# Swapping side chains on a minibinder for a CopG family protein

The target is a bacterial ribbon-helix-helix protein of the CopG family.

Target sequence: MVEAKKSRFKPTVETKLAREDFNRVEAMAKAEGVTKSELVRTALLWYLDHKEEIAAKPRESETVQAIKEMTNRVCAMLARQGGLVGTLYELTWMSLPNEEARRQFQAANSTAKQKMRTRLEKDEKELAEKLSGVVKG

Starting binder: NKIIDKILDAFESPDDIPIEELIKLIANNPLSVKEAIQLMEKAIEKMEKSIEKVLSFLDGKDIDAEKILKFLKQIKKYFEDIF

The two are predicted to dock like this:
Amino acid sequence: MVEAKKSRFKPTVETKLAREDFNRVEAMAKAEGVTKSELVRTALLWYLDHKEEIAAKPRESETVQAIKEMTNRVCAMLARQGGLVGTLYELTWMSLPNEEARRQFQAANSTAKQKMRTRLEKDEKELAEKLSGVVKG
Amino acid sequence: NKIIDKILDAFESPDDIPIEELIKLIANNPLSVKEAIQLMEKAIEKMEKSIEKVLSFLDGKDIDAEKILKFLKQIKKYFEDIF
Repeated sequence: MVEAKKSRFKPTVETKLAREDFNRVEAMAKAEGVTKSELVRTALLWYLDHKEEIAAKPRESETVQAIKEMTNRVCAMLARQGGLVGTLYELTWMSLPNEEARRQFQAANSTAKQKMRTRLEKDEKELAEKLSGVVKG
Repeated sequence: NKIIDKILDAFESPDDIPIEELIKLIANNPLSVKEAIQLMEKAIEKMEKSIEKVLSFLDGKDIDAEKILKFLKQIKKYFEDIF
């Protein structure tokens, strides 16, 4: 932990980041429409507010951290798959020879999306019932 | 169809295939409307199976169920917005 010694009306804290981490901060700040400084300030204040809570759960923290990392990796993987599906849709739509083919393609995809939505809603319901302890008949 | 199969292999390892290669495959091998529909149905099915594998994995862990449900809702919304 490196503390800045410089102090004026609003004191400053500075630190050096590996290039990869700096790029992550920059990309996230841009995506959220805030400055890098605002992003860092928010994250630091959150950590300071929750530090004692995090430290008070060392066993849960290790298991929870591993699960959070896996969940983040899964989210990133699914986002890439979704981006690939969207790209594939656009490329395929553009390659079709006429407007009737494009309409048939769009209609079929709307049906496929609805089927996927229905299945995912069924999975959500089953998970929610399992975890809420729904009374067995 | 070998072209559909090659495209679908990208969904097994989405990190491995460059998008430029996918663009070339489609541009050089135009699909009929039947083939295009089949391709998209299979691509969506592969994503659904990936989600089911994740849910099965998470079910065996002590994870906050509300976070898992929120994740599923975000995935559903994301796919509606893509196409």

All structures and outcomes here were computed, not measured.

## The central helices and their flanks

With Met47Trp in place, predicted binding rose. In the binder's third helix, methionine had touched only the target's Gly82. Tryptophan kept that contact, reached Gln81, Val85 and Met116, and hydrogen-bonded to the backbone of Leu78. Glycine leaves room on a helix surface, which the broad ring probably filled. This variant became the reference, the design to build on and compare against.

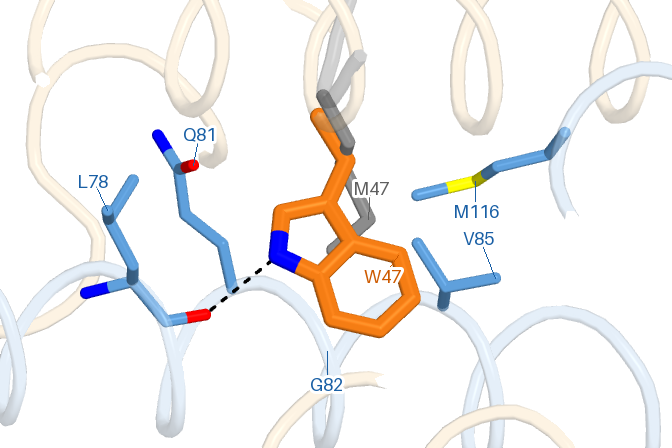
Met47Trp beside target Leu78, Gln81, Gly82, Val85 and Met116, with the old side chain gray, the new one orange and the target's residues blue. Only one of the repeated predictions is pictured each time, with dashes for its possible hydrogen bonds; the description keeps to bonds found in a majority of the models.

In the Phe11Tyr variant, the binder's modelled hold on the target was weaker. This first-helix position still lay against the target's Leu84 and Val85 and hydrogen-bonded to Gln81, but lost Leu88. The added hydroxyl may have suited this greasy patch poorly.

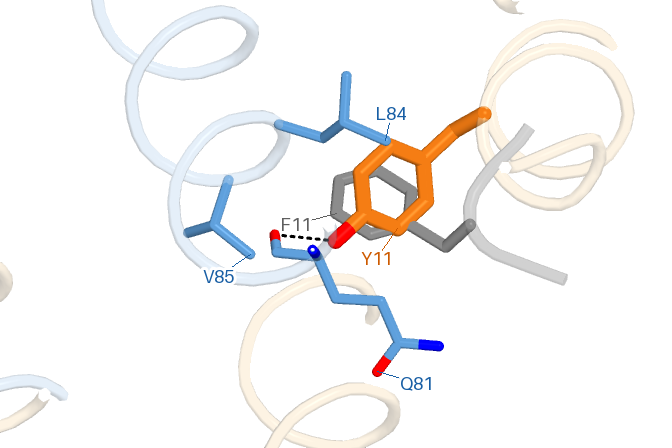
Phe11Tyr near target Gln81, Leu84 and Val85, with the old binder overlaid on the new pose.

Phe11Ile, Asp15Gly, Met40Ile and Tyr78Ile together gave a better predicted interface than the reference's. Binder Ile11 touched only target Leu84, and loop residue 15 gave up its salt bridge to target Arg80. Binder Ile40 held the target's Tyr89, Phe105 and Asn109 but not Leu88, while Ile78, in the fourth helix, traded target Gly82 and Gly83 for Ala79. These mostly lost contacts don't explain the gain, and no swap can be singled out. All four were kept.

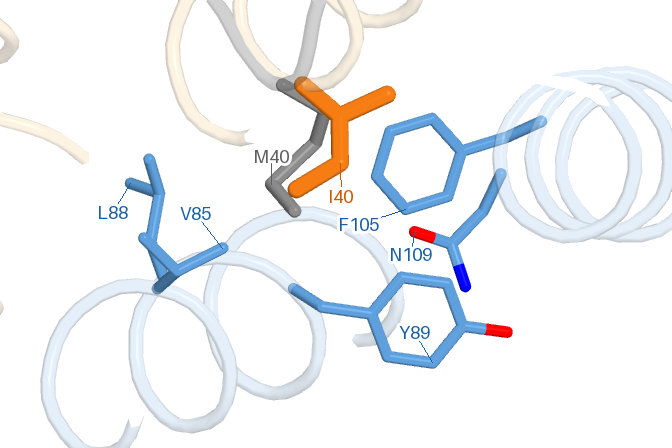
Met40Ile among target Val85, Leu88, Tyr89, Phe105 and Asn109.

With Ala43Glu, Glu52Pro, Lys73Phe and Ile75Gly, predicted binding fell sharply, and the binder could not be placed reliably. The original residues had met the target's Val85, Arg119, Glu124 and Leu78, respectively. A charge beside valine could have hurt, as could proline and glycine within helices, but their effects were inseparable.

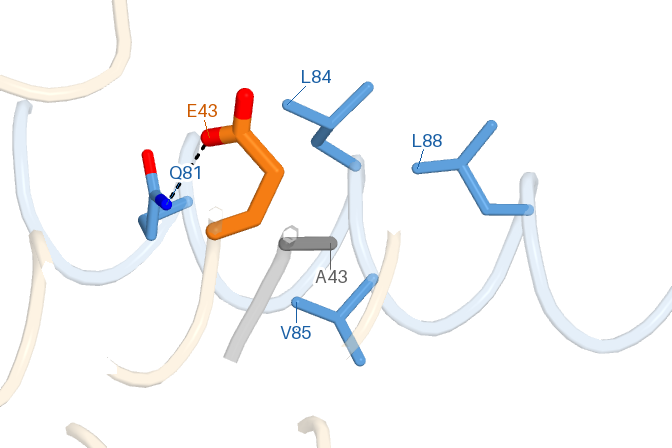
Ala43Glu near target Gln81, Leu84, Val85 and Leu88.

## The fourth helix and neighboring contacts

In the Leu69Gly and Glu80Thr variant, the modelled hold was about unchanged, so the reference stayed. Leucine had rested on the target's Glu124, Leu127 and Ala128, whereas glycine only grazed Leu127. Threonine dropped the salt bridge to target Arg117. Both positions seemed dispensable, though new contacts elsewhere may have compensated.

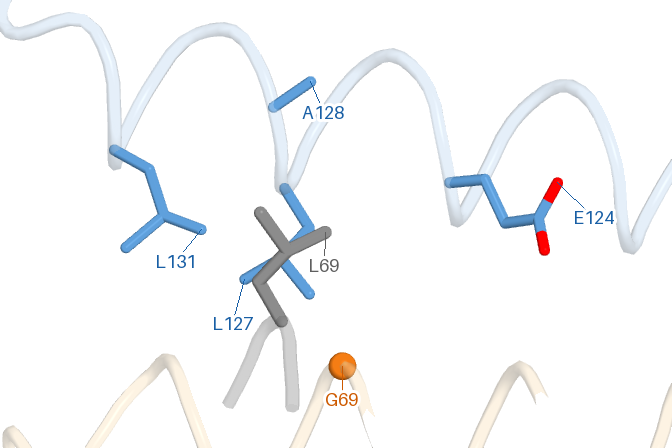
Leu69Gly facing target Glu124, Leu127, Ala128 and Leu131.

The predicted interface for Ile44Glu was worse than the reference's. On the neighboring third helix, isoleucine had nestled against the target's Ala112 and Met116. Glutamate lost Met116 and merely brushed Val85, Asn109 and Ala112. It probably paid for bringing an unpaired charge into a largely nonpolar spot.

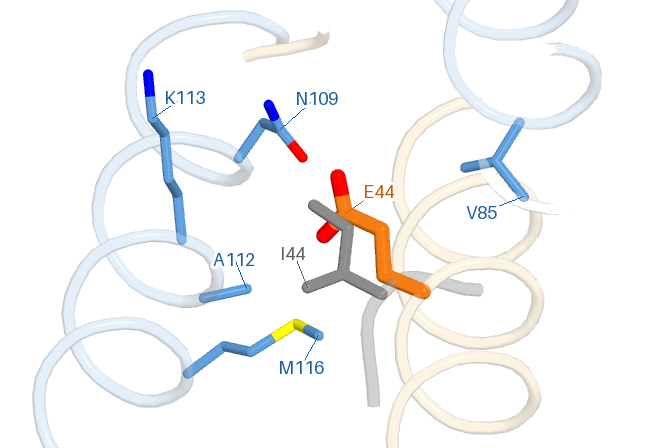
Ile44Glu among target Val85, Asn109, Ala112, Lys113 and Met116.

With Ile26Val, Glu52Gln, Phe79His and Glu80Asp, predicted binding stayed roughly level, and none was kept. Binder Val26 retained target Leu91 but lost Leu88. Gln52 exchanged a salt bridge with target Arg119 for a hydrogen bond to Asp123, removing a pairing of like charges. Binder His79 lost target Leu120 but hydrogen-bonded to the Lys113 backbone, and Asp80 preserved the bridge to target Arg117. Gains and losses may have cancelled.

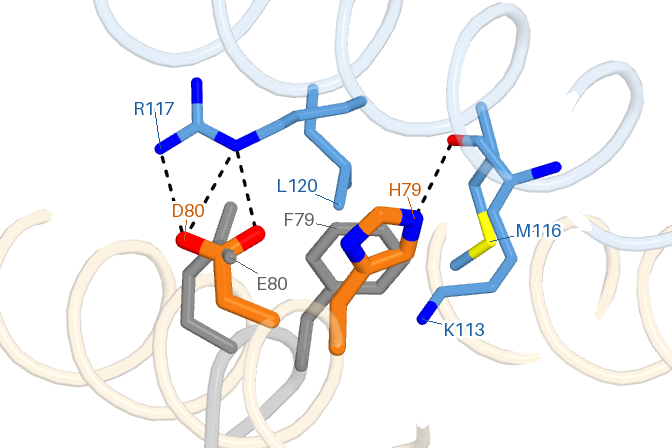
Phe79His and Glu80Asp beside target Lys113, Met116, Arg117 and Leu120.

## Along the third helix

In the variant combining Leu31Glu, Leu39Phe, Ser50Thr and Ile78Met, the modelled hold was far weaker, with no trustworthy pose. Previously, binder Leu31 had skimmed target Leu96, Leu39 had met target Leu88, Ser50 had hydrogen-bonded to target Gln81, and Ile78 had touched target Ala79. Larger side chains at 39 and 50 might have crowded the interface, but the cause remained unresolved.

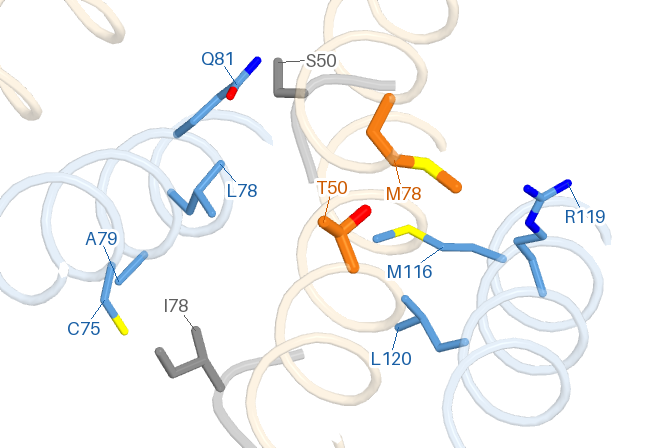
Ser50Thr and Ile78Met near target Leu78, Ala79, Gln81 and Met116, with the variant overlaid on the earlier design's pose.

Glu52Tyr with Lys76Pro gave a predicted interface about equal to the reference's, which stayed in place. Tyrosine left the target's Arg119 to lie against Leu120 and hydrogen-bond to Asp123. Proline gave up Leu120 and a salt bridge to Glu124, touching Arg117 instead. Since proline was tolerated within the fourth helix, the prediction may have understated its cost to folding.

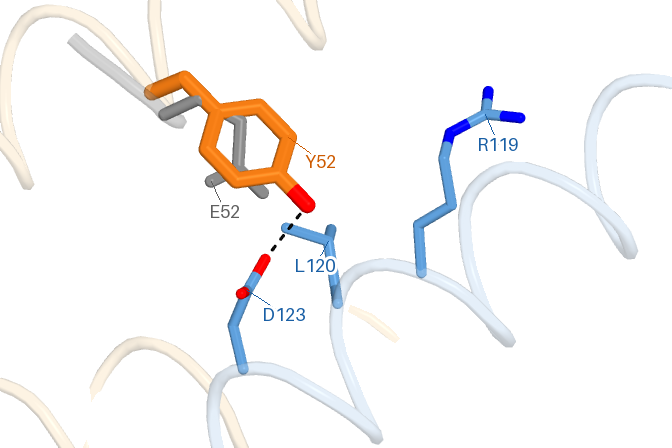
Glu52Tyr beside target Arg119, Leu120 and Asp123.

With Ile44Leu and Lys73Arg, predicted binding rose. Leucine kept the target's Ala112 and Met116 and added Val85, staying nonpolar where glutamate had fared poorly. Arginine, on the fourth helix, turned a simple contact with target Glu124 into a salt bridge. Either or both could have helped, and this variant became the reference.

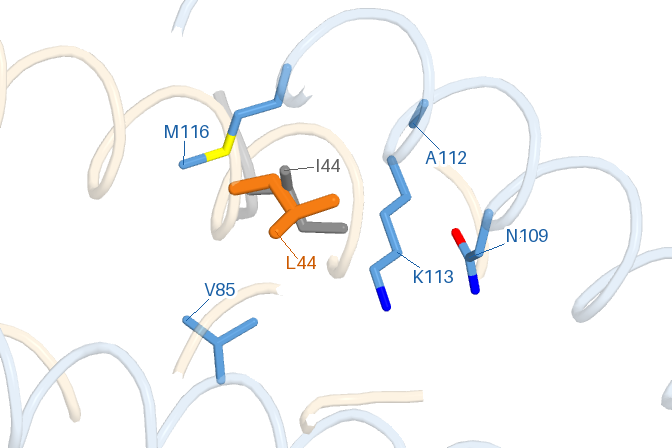
Ile44Leu among target Val85, Asn109, Ala112, Lys113 and Met116.

In the Ala36Lys and Ile75Val variant, the modelled hold was much weaker. Like alanine, lysine touched target Phe105, but it also reached Thr92 and hydrogen-bonded to Ser95. The shorter valine lost target Leu78 and only grazed Leu120. The new hydrogen bonds apparently could not offset a bulky charge beside an aromatic ring, thinner packing, or both.

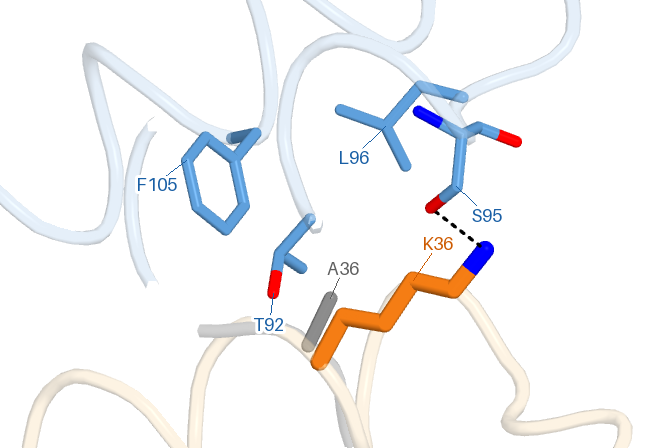
Ala36Lys near target Thr92, Ser95, Leu96 and Phe105.

## Around the last two helices and their connecting loop

The predicted interface for Ile63Leu with Ala65Asp roughly matched the reference's, and neither was adopted. Loop residue 63 touched target Ile67 before and after. Binder Ala65 had hardly reached target Leu131, while aspartate formed a salt bridge with Lys130. Such bridges often add little when exposed to water, which may have applied here.

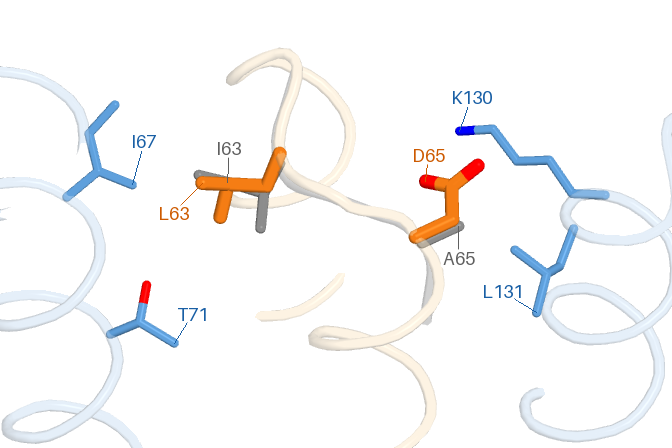
Ala65Asp and Ile63Leu near target Ile67, Thr71, Lys130 and Leu131.

With Phe57Tyr, Leu72Arg, Ile78Asn and Ile82Tyr, predicted binding fell. Binder Tyr57 stayed on target Met70, and Arg72 kept target Asp123 but lost Glu124. Asparagine at 78 let go of target Ala79 and Gly82. Tyrosine at 82 left target Val85 and Gly86 for Gly82, with hydrogen bonds to Gly83 and Lys113. Making all four positions more polar may have cost more than those bonds repaid.

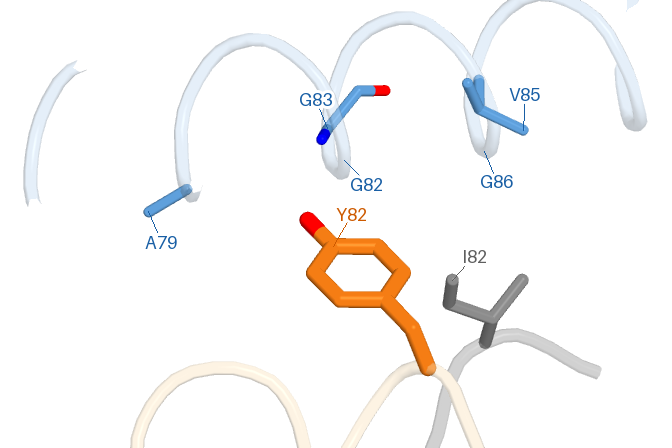
Ile82Tyr beside target Ala79, Gly82, Gly83, Val85 and Gly86.

In the Ile19Leu and Ile63Leu variant, the modelled hold was essentially unchanged, leaving the reference in place. Residue 19, in the second helix, loosened its contact with target Thr87, and residue 63 again stayed on target Ile67. Both swaps preserved size and greasiness, which probably sufficed.

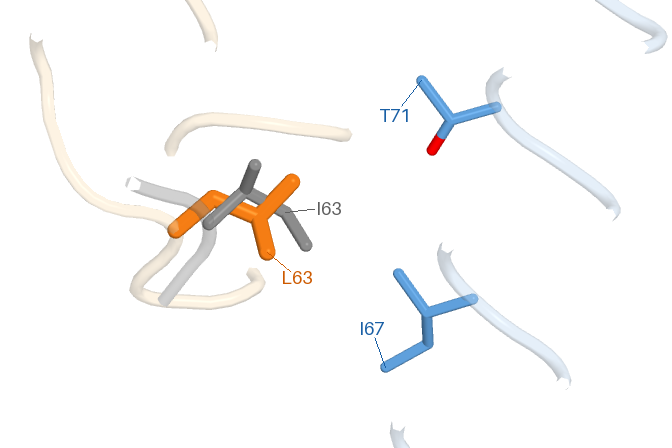
Ile63Leu near target Ile67 and Thr71.

Ile40Val with Leu55Phe gave a poorer predicted interface than the reference's. Valine kept the target's Tyr89, Phe105 and Asn109 but fell short of Leu88. Phenylalanine left target Asp123 and scarcely reached Leu78. Looser packing was a plausible cause, though an earlier variant had improved while losing the same Leu88 contact.

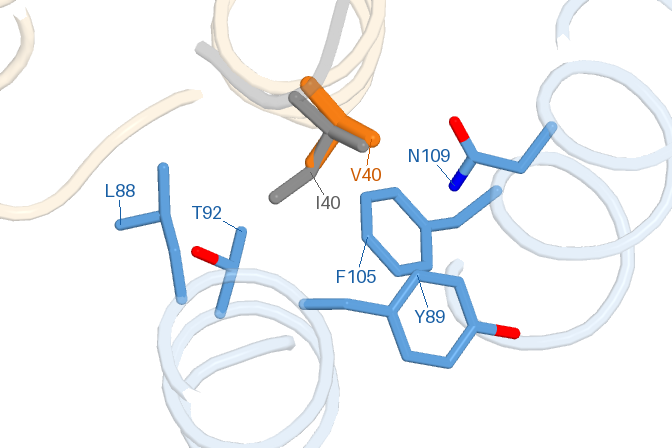
Ile40Val among target Leu88, Tyr89, Thr92, Phe105 and Asn109.

## The two ends of the third helix

With Ala36Lys alone, predicted binding fell. Lysine again added target Thr92 and hydrogen bonds to Ser95 to alanine's Phe105 contact, while binder Leu22 again lost target Leu91. The long, charged side chain may have disturbed nearby packing. The drop was smaller than with Ile75Val alongside, suggesting that shortening binder Ile75 had done additional harm.

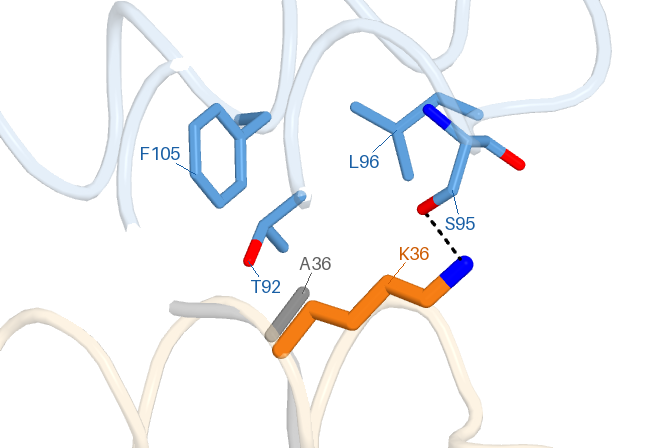
Ala36Lys beside target Thr92, Ser95, Leu96 and Phe105.

In the Leu58Ala variant, the modelled hold was about the same, and the reference stayed. Leucine had touched target Thr71, whereas alanine only brushed Leu127. This end of the helix seemed to contribute little.

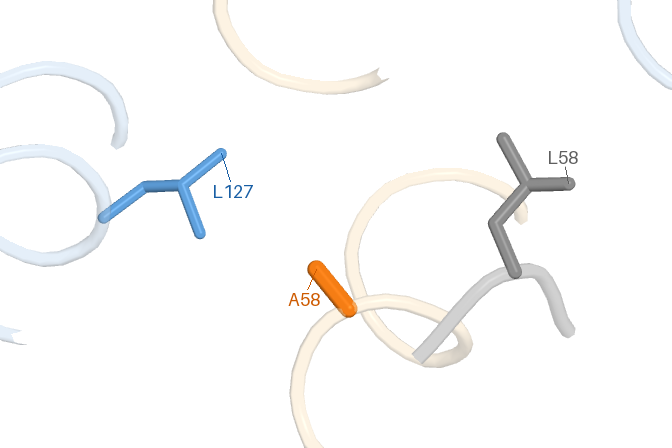
Leu58Ala near target Leu127, with the old binder overlaid on the new pose.

The predicted interface for Phe57Pro was also about level with the reference's, and the swap was not kept. Phenylalanine had leaned on target Met70, while proline made no consistent contact. Its place near the helix's end may have limited the disruption.

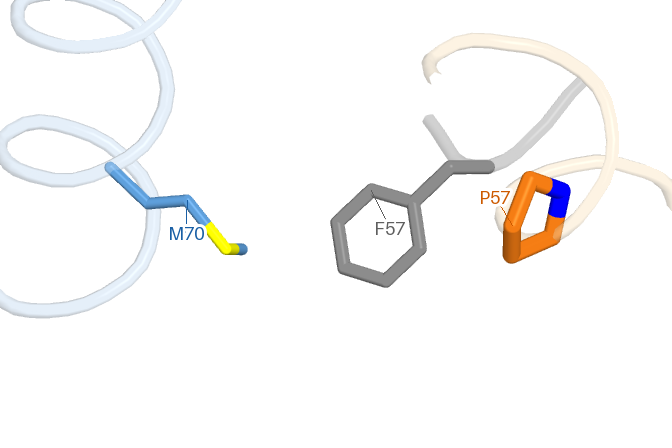
Phe57Pro near target Met70.

With Glu48Asn, predicted binding held roughly steady, so the reference stood. Midway along the helix, asparagine kept glutamate's contact with target Met116 but lost Arg119. A negative charge there appeared unnecessary.

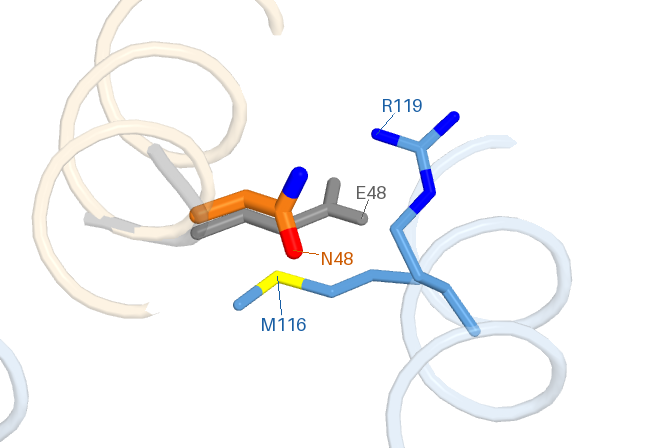
Glu48Asn beside target Met116 and Arg119.

## What this target wants from a binder

The best design carried Phe11Ile, Asp15Gly, Met40Ile, Ile44Leu, Met47Trp, Lys73Arg and Tyr78Ile. Its interface was confidently modelled, and its predicted binding was far better than the starting binder's.

Final binder: NKIIDKILDAIESPGDIPIEELIKLIANNPLSVKEAIQLIEKALEKWEKSIEKVLSFLDGKDIDAEKILKFLRQIKKIFEDIF

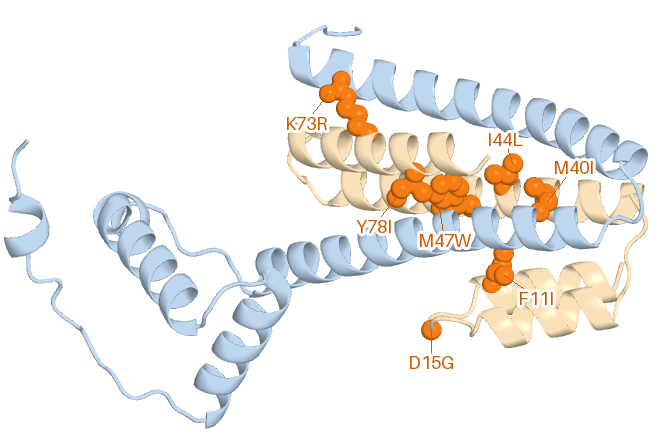
The final complex, with the target pale blue, the binder pale orange and side chains that differ from the start as orange spheres.

The predictions favor a nonpolar core on the binder's third and fourth helices. The clearest preference is tryptophan at 47, over target Gly82 and hydrogen-bonded to the Leu78 backbone. Position 44 suits leucine or isoleucine against target Ala112 and Met116, and position 36 suits a small residue beside target Phe105. Evidence from combined swaps also supports isoleucine at 40 by target Tyr89, at 75 on target Leu78 and at 78 on target Ala79, plus arginine at 73 opposite target Glu124.

The predictions disfavor glutamate at binder position 44, lysine at 36 and tyrosine at 11, and they tolerate changes at 48, 57, 58, 63, 65, 69 and 80. Overall, they favor close nonpolar packing at the center over extra polar contacts at the edges.